Fitting an antibody Fv to an ABM domain-containing protein

A largely helical surface that mixes oily side chains with polar and charged ones poses a chemical problem: covering the oily groups pays, but stripping water from their polar neighbours has a cost. The target here, an ABM domain-containing protein from Gammaproteobacteria, presents such a surface to an antibody Fv. All structures and binding effects described here are computed, not measured.

The target sequence is: MSASQVIRIRARNGQSERLGLRLQQLVEPGLEAPGCLEYQVRRDALEPDLWLVCSQWREAQQMFDYLAGGIQQVFAEVLWRSLAASLEVQDDAG

The starting Fv is: VH: EVQLVQSGAEVKKPGESLKISCKGSGYTFTDSFIGWVRQMPGKGLEWMGIIDPEYSDTRYSPSFQGQVTISADKSITTAYLQWSSLKASDTAMYYCARNSGRPTEGLAYWGQGTLVTVSS VL: DIVMTQTPLSSPVTLGQPASISCRSSQSLANPFGFSDLSWLQQRPGQPPRLLIYKASNRYSGVPDRFSGSGAGTDFTLKISRVEAEDVGVYYCMQILEPEQTFGGGTKVEIK

Predicted complex (target, then binder):
């Protein structure tokens, strides 16, 4: 059963470019993760402070295993360095 | 192997300045945040603050904001805790601690502690 | 400021029997991914603290399996399934959800 996820991250004032550079570092490790079919980081077309980390997975468990791993480090740093005002996770694991 | 080595015990008088150190080794110094923790005699642990040595970003507990200075010198892989004017109430054990390179694990490695005694 | 409240203050335990320590936070410690950013530390007499449990329920490397953590959100428990003599000390919970970290007040485990 395939799964998809969107992580919505809103930059604090003046931090959007810095946030984007940090998030782009997720793409290569994400694409190399077991079961990953797609992994991309993009800026919202209408809201320049909004960043989207979008991924698709062969199986939902592979997505959860990736989430529980080292990627937590990146998101903790984003929050602790005050790059983001909010972070919301949406997934469609069936 | 010991990865955080703190400077030795200090005996000081009220009003004197002090800078104690925490030398990190066996890891990439800028990969971990370093925190300072106070333990007053017979009391619990109190988080004082933390530094990101990569960017010299500090955060302090409200109780310690303006009371101490946390700094780091990455060229010698050392973090510091500093007082400009000691008080008798600063008598305590001071620990430095770091995460394993993963902030979500909290304070995984601890120094041996530095006893600071401030008395007339 | 996230306030961490531990109970009991002291837990005298018969050797070989279980011990249970409670920690409550003033607000949820769940991060956006649903993991609770709560650690447990042990401080043996005369020693620095050491990490036992992270993310509420994960044993840190080298920690015996008689230690287990549970809970989520605001309510957390550390259990020692069979207390041994070397388990005497003070146990602290610690939130790491925010960079401004906070400790619980500590729970002393002792052999009665």
């Amino acid at each position: 059963m395939s799964a998809s996820q969107v992580i919505r991250i809103r930059a604090r004032n003046g931090q959007s470019e810095r946030l984007g550079l940090r998030l782009q570092q997720l793409v290569e490790p994400g694409l190399e993760a077991p079961g990953c079919l797609e992994y991309q980081v993009r800026r919202d077309a209408l809201e320049p402070d909004l960043w989207l980390v979008c991924s698709q997975w062969r199986e939902a468990q592979q997505m959860f295993d990736y989430l529980a791993g080292g990627i937590q480090q990146v998101f903790a740093e984003v929050l602790w360095r005050s790059l983001a005002a909010s972070l919301e996770v949406q997934d469609d694991a069936g | 192997e010991v990865q955080l080595v703190q400077s030795g015990a200090e005996v000081k008088k009220p009003g004197e300045s002090l800078k104690i150190s925490c030398k990190g080794s066996g890891y990439t110094f800028t990969d971990s945040f370093i925190g300072w923790v106070r333990q007053m005699p017979g009391k619990g642990l109190e988080w004082m603050g933390i530094i990101d040595p990569e960017y010299s970003d500090t955060r302090y507990s409200p109780s310690f904001q303006g009371q101490v200075t946390i700094s780091a010198d990455k060229s010698i892989t050392t973090a510091y805790l500093q007082w400009s004017s000691l008080k008798a109430s600063d008598t305590a054990m001071y620990y430095c601690a770091r995460n394993s390179g993963r902030p979500t694990e909290g304070l995984a490695y601890w120094g041996q502690g530095t006893l600071v005694t401030v008395s007339s | 400021d996230i306030v961490m409240t531990q109970t009991p203050l002291s837990s005298p335990v018969t050797l070989g029997q279980p011990a249970s320590i409670s920690c409550r936070s003033s607000q949820s410690l769940a991060n956006p991914f649903g993991f609770s950013d709560l650690s447990w530390l042990q401080q043996r007499p005369g020693q620095p603290p050491r990490l036992l449990i992270y993310k509420a329920s994960n044993r840190y490397s080298g920690v015996p399996d008689r230690f287990s953590g549970s809970g989520a959100g605001t309510d957390f428990t550390l259990k020692i399934s069979r207390v041994e003599a070397e388990d005497v000390g003070v146990y602290y919970c610690m939130q790491i959800l925010e960079p401004e970290q906070t400790f619980g007040g500590g729970t002393k485990v002792e052999i009665k």

HC and LC denote the binder's heavy and light chains, each numbered sequentially rather than by an antibody scheme. Each step modifies the parent sequence, meaning the best design so far. The starting Fv has no reliably predicted position on the target, so its contacts are unknown.

1. Does HC Thr104Tyr, in CDR-H3, gain or lose predicted affinity? It loses affinity. A small, branched side chain gives way to a large phenol. The loop may accommodate that bulk poorly, but neither version docks reliably enough to tell. Threonine stays.

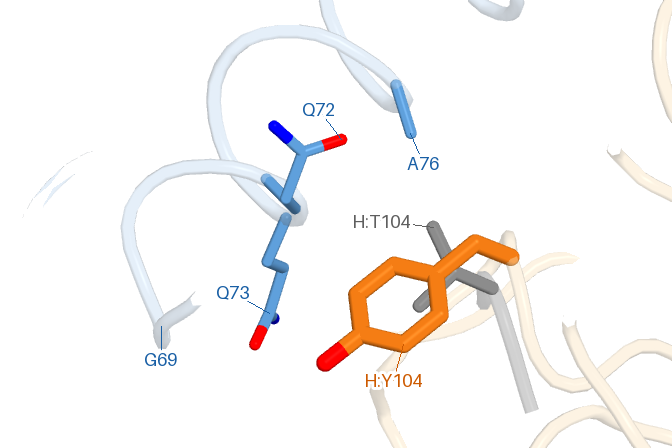
HC Thr104Tyr is shown with the old side chain in gray, the new one in orange, and target Gly69, Gln72, Gln73 and Ala76 in blue. Throughout, dashed lines are the polar contacts of just the one model drawn; some don't hold up in repeat predictions, and the text doesn't count them.

2. What would you expect from LC Asn31Phe, in CDR-L1? Expect roughly unchanged binding. Trading a polar amide for an aromatic ring leaves the placement of the Fv uncertain, and the substitution is not kept.

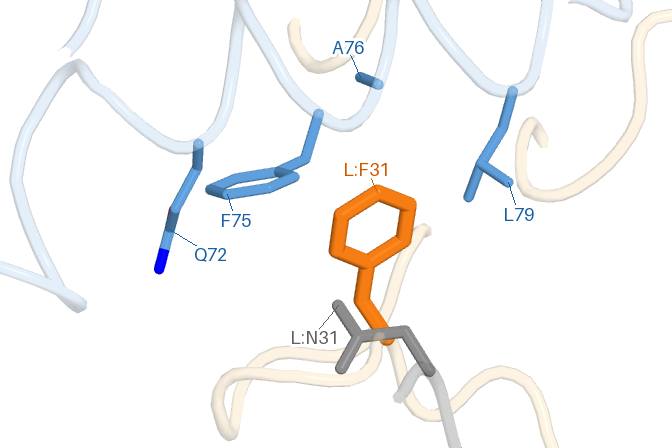
LC Asn31Phe is shown with target Gln72, Phe75, Ala76 and Leu79.

3. Is LC Phe33His, also in CDR-L1, an improvement on the parent sequence? No, it is predicted to be a setback, and phenylalanine remains. Histidine offers a smaller, more polar ring, so this position may prefer a hydrophobic group, though no dependable contacts support that inference here.

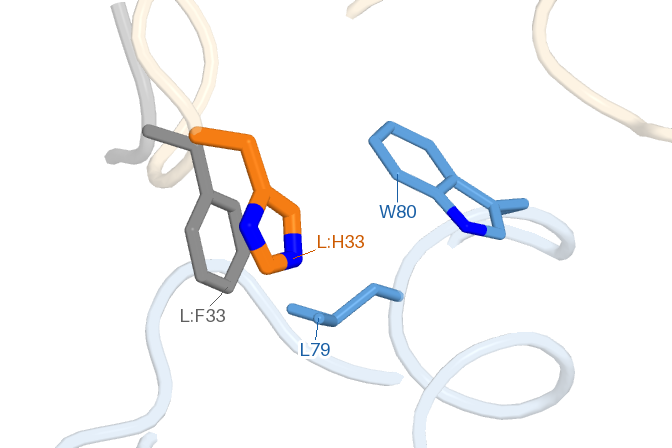
LC Phe33His is shown with target Leu79 and Trp80.

4. Where does HC Thr104Phe land relative to the parent sequence? Below it in predicted binding, so it is dropped. The docking remains unresolved, but since phenylalanine and tyrosine both lose ground, the phenolic hydroxyl is unlikely to be the main problem.

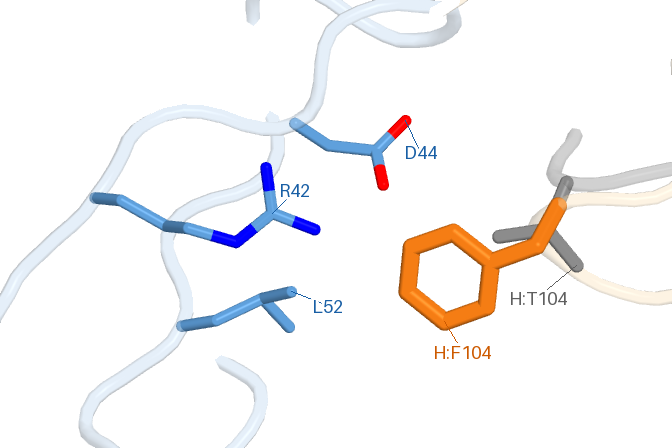
HC Thr104Phe is shown with target Arg42, Asp44 and Leu52.

5. Does LC Phe35Gly give better affinity than the parent sequence? No, modelled affinity is poorer, and the ring is retained. Glycine removes nonpolar surface from CDR-L1 and loosens its backbone. Either could matter, and without a trustworthy complex they cannot be separated.

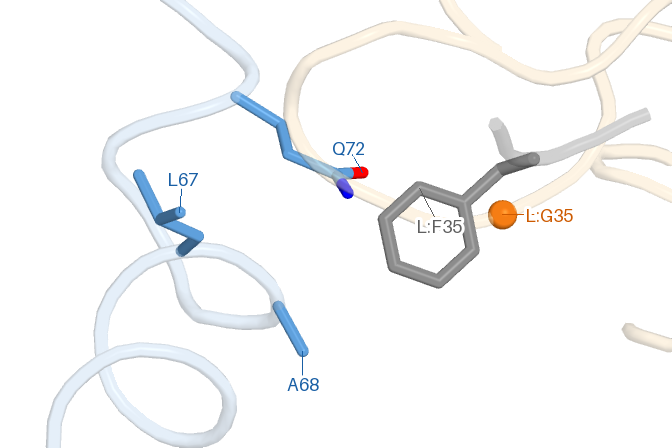
LC Phe35Gly is shown with target Leu67, Ala68 and Gln72.

6. Does LC Asn31Ser gain or lose affinity? It is predicted to lose it and is set aside. No firm contacts explain why. Because phenylalanine is tolerated here, serine may simply be too small.

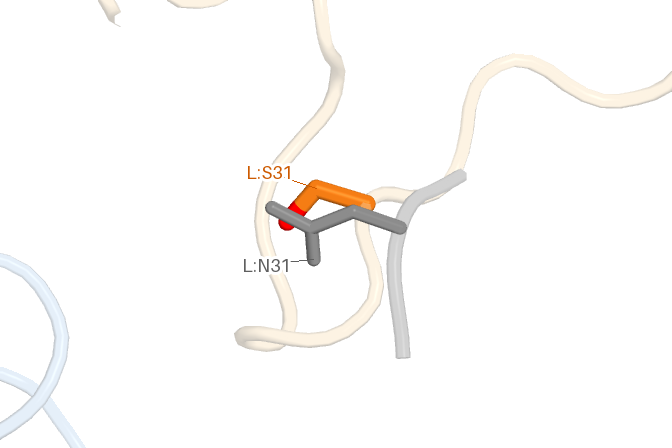
LC Asn31Ser is shown with no target residue close enough to draw.

7. What would you expect from HC Asp57Ala, in CDR-H2? Expect weaker binding, most likely. Alanine removes a negative charge and the ability to accept side-chain hydrogen bonds, but both models are too uncertain to identify a partner. Aspartate stays.

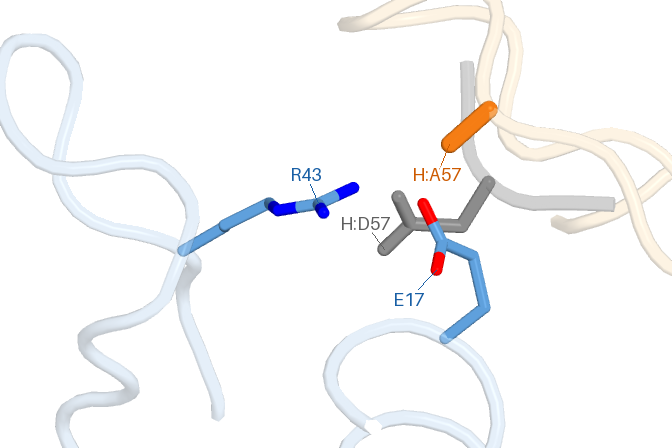
HC Asp57Ala is shown with target Glu17 and Arg43.

8. Is LC Asn31Leu an improvement? No, its predicted binding is on par, and asparagine remains. The Fv still has no settled orientation. With asparagine, leucine and phenylalanine comparable and serine worse, sufficient size seems to matter more here than polarity.

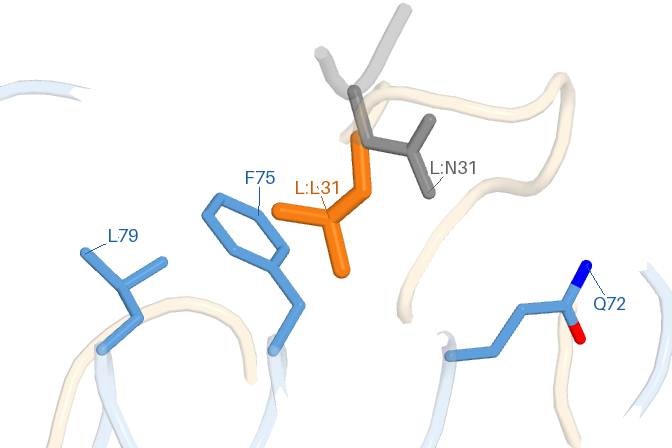
LC Asn31Leu is shown with target Gln72, Phe75 and Leu79.

9. Where does HC Glu54Leu, in CDR-H2, land relative to the parent sequence? Above it in predicted binding, and it is carried forward. Whereas the glutamate version cannot be placed reliably, this one forms a well-defined model in which HC Leu54 rests against target Arg81. Glutamate might seem the natural partner for arginine, but arginine also has a hydrocarbon stem and a flat face suited to packing. Leucine plausibly uses such surface without the cost of pulling a carboxylate out of water.

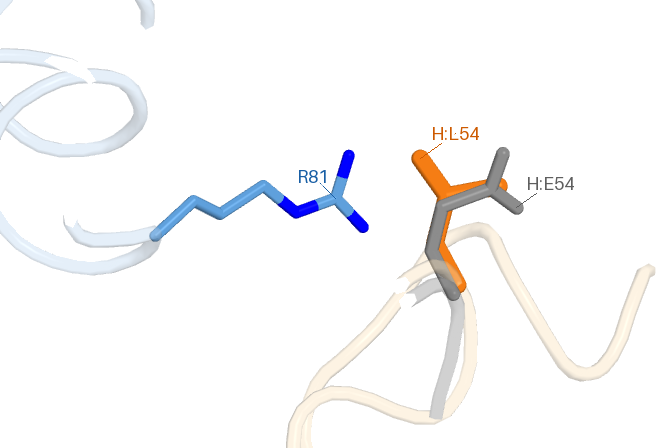
HC Glu54Leu is shown with target Arg81.

10. Does HC Tyr55Asp, next along CDR-H2, give better affinity? No, predicted affinity is poorer, and tyrosine stays. The tyrosine lies against target Arg18 and Arg81, while with aspartate the docking becomes uncertain. A broad ring apparently serves these arginines better than a short side chain of opposite charge.

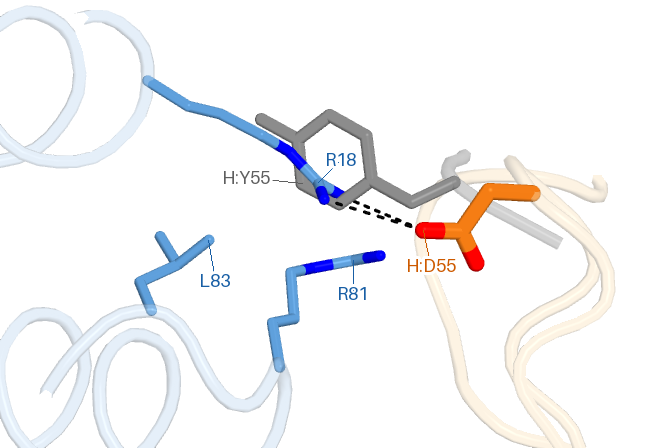
HC Tyr55Asp is shown with target Arg18, Arg81 and Leu83.

11. Does LC Pro32His, in CDR-L1, gain or lose affinity? Neither; computed affinity is about the same, so proline is kept. Both residues touch target Leu87, and histidine adds a hydrogen bond to its backbone. That bond may only repay the loss of bonds to water or of proline's rigidity.

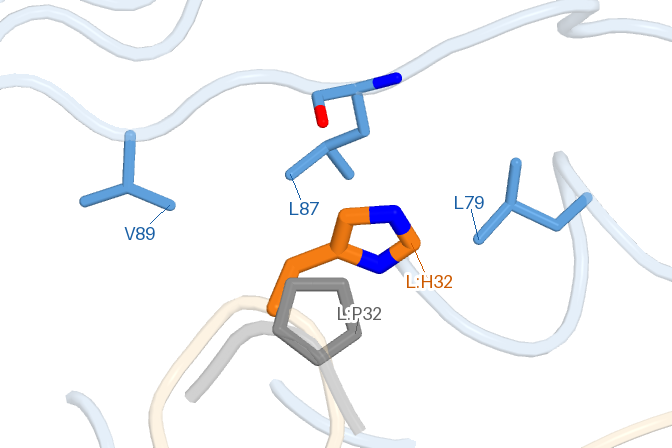
LC Pro32His is shown with target Leu79, Leu87 and Val89.

12. What would you expect from LC Phe33Ser + LC Leu97Tyr? Expect much weaker binding; neither substitution is kept. In the parent sequence, LC Phe33 nestles among target Ile7, Leu67, Gln72, Phe75, Leu87 and Val89, a mostly hydrophobic patch, while LC Leu97 in CDR-L3 only grazes target Trp80. The variant has no dependable placement. Losing the phenyl ring is the likelier cause, but this pair cannot apportion the blame.

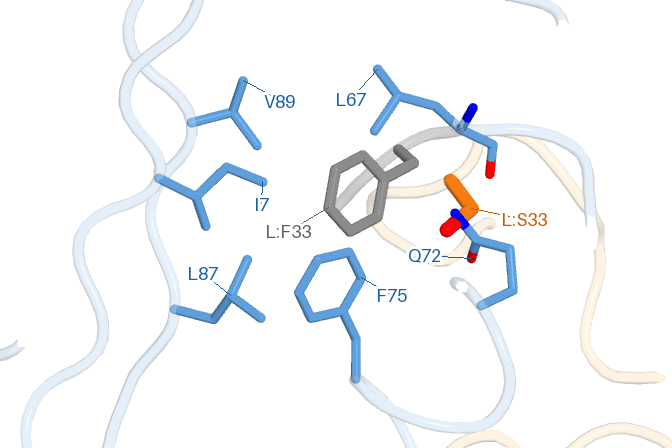
LC Phe33Ser is shown with target Ile7, Leu67, Gln72, Phe75, Leu87 and Val89.

13. Is HC Thr104Pro an improvement? No, predicted binding falls, and the parent sequence stands. Threonine sits against target Gln73 and hydrogen-bonds to it through both backbone and side chain, whereas the proline variant does not dock convincingly. Proline lacks the hydroxyl and the backbone NH, and it restricts loop shape. Together with the aromatic replacements, this suggests that a small polar residue suits the position.

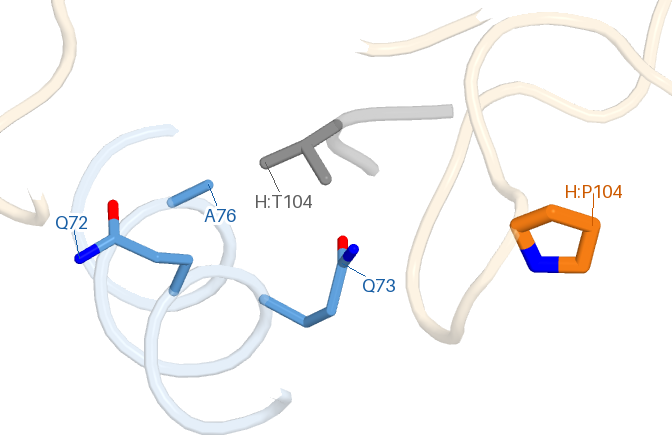
HC Thr104Pro is shown with target Gln72, Gln73 and Ala76.

14. Where does LC Phe33Gln land relative to the parent sequence? Far below it in predicted binding, and it is discarded. A flexible polar amide replaces the ring that covers the patch around target Leu67 and Phe75, and the complex is no longer well defined. This single substitution agrees with the histidine and serine-containing variants: the patch appears to need a large hydrophobic partner.

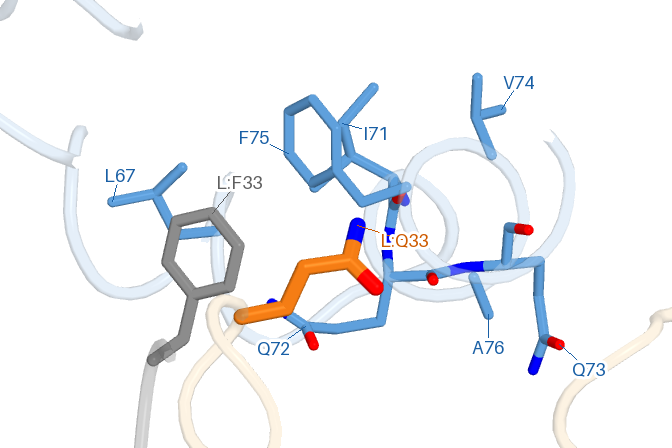
LC Phe33Gln is shown with target residues including Leu67, Ile71, Gln72 and Phe75.

15. Does HC Arg102Gln + HC Pro103Leu, in CDR-H3, give better affinity? Yes, predicted affinity is far better, and both join the parent sequence. HC Gln102 lies against target Gln73, as the arginine does. HC Leu103 keeps proline's contacts with target Gln73, Ala76 and Trp80, reaches Glu77, and bonds to Gln73 through its own backbone. Meanwhile, HC Thr104 loses its hydrogen bonds and packing with that glutamine. Leucine's greater reach and free backbone NH may let the loop seat better, but removing the arginine's charge could also help, and neither substitution is tested alone.

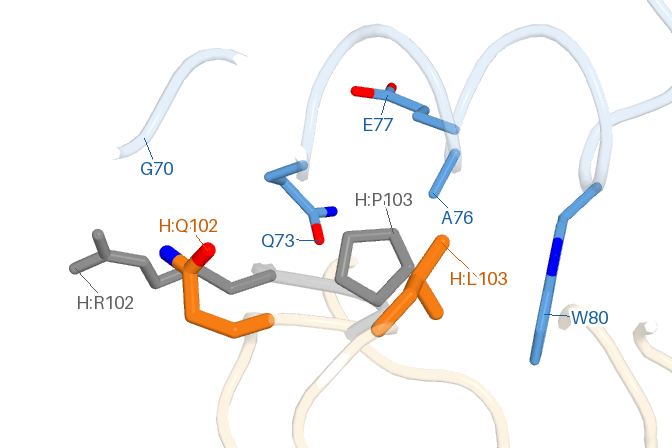
HC Arg102Gln + HC Pro103Leu is shown with target Gly70, Gln73, Ala76, Glu77 and Trp80.

16. Does LC Ile96Val, in CDR-L3, gain or lose affinity? It gains predicted affinity and is adopted. Both side chains merely brush target Trp80, so direct contact does not explain the result. Elsewhere, HC Thr104 now meets target Trp80, and LC Lys55 in CDR-L2 meets target Gln72. Trimming one carbon may allow the surrounding loops to settle closer.

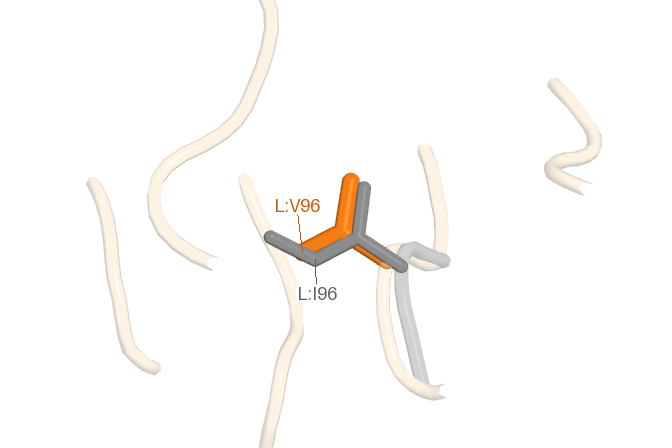
LC Ile96Val is shown with no target residue near enough to draw.

17. What would you expect from HC Thr30Ile, in CDR-H1? Expect essentially unchanged binding, so threonine stays. Either residue hydrogen-bonds to target Arg81 through its own backbone, which probably explains why the side chain makes little difference.

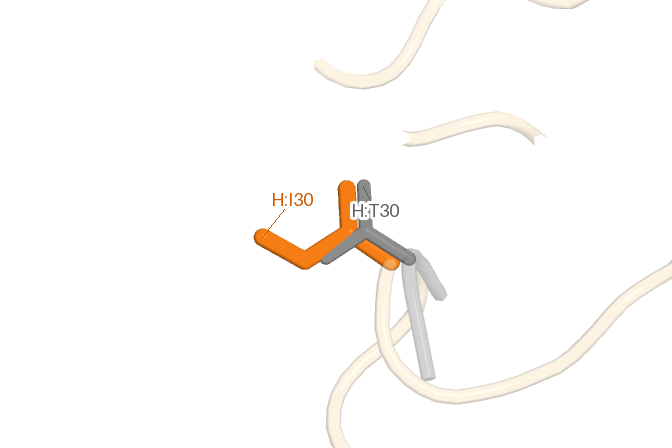
HC Thr30Ile is shown with no target residue in drawing range.

The best design overall comes from step 16 and carries HC Glu54Leu + HC Arg102Gln + HC Pro103Leu + LC Ile96Val. It is predicted to bind far better than the start, with a confidently modelled interface.

Its sequence is: VH: EVQLVQSGAEVKKPGESLKISCKGSGYTFTDSFIGWVRQMPGKGLEWMGIIDPLYSDTRYSPSFQGQVTISADKSITTAYLQWSSLKASDTAMYYCARNSGQLTEGLAYWGQGTLVTVSS VL: DIVMTQTPLSSPVTLGQPASISCRSSQSLANPFGFSDLSWLQQRPGQPPRLLIYKASNRYSGVPDRFSGSGAGTDFTLKISRVEAEDVGVYYCMQVLEPEQTFGGGTKVEIK

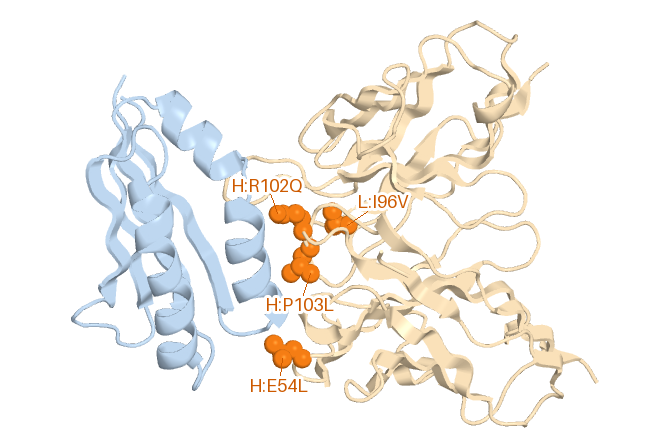
The whole final complex is shown with the target in pale blue, the binder in pale orange, and side chains that differ from the start as orange spheres.

What does this target want from a binder? The predictions favor a large hydrophobic ring at LC 33, against target Ile7, Leu67, Phe75, Leu87 and Val89. Beside it, LC Phe35 covers target Leu67, Ala68 and Gln72. LC Asn31 hydrogen-bonds to target Gln72, although larger nonpolar residues do about as well in the starting background.

Around target Arg81, the favored arrangement combines packing from HC Phe33, Leu54 and Tyr55 with a salt bridge from HC Asp52 and a backbone hydrogen bond from HC Thr30. Along the target helix from Gln73 to Trp80, the predictions favor neutral, polar HC Gln102 paired with hydrophobic HC Leu103, followed by the small HC Thr104. Target Trp80 is also flanked by HC Phe33 and LC Pro99, while HC Arg59 hydrogen-bonds to its backbone and to target Ser82. At LC 96, valine is preferred to isoleucine.

The predictions argue against polar replacements at LC 33, glycine at LC 35, serine at LC 31, alanine at HC 57, and aromatic rings or proline at HC 104. They also disfavor acidic residues at HC 54 and 55, however inviting the nearby target arginine looks.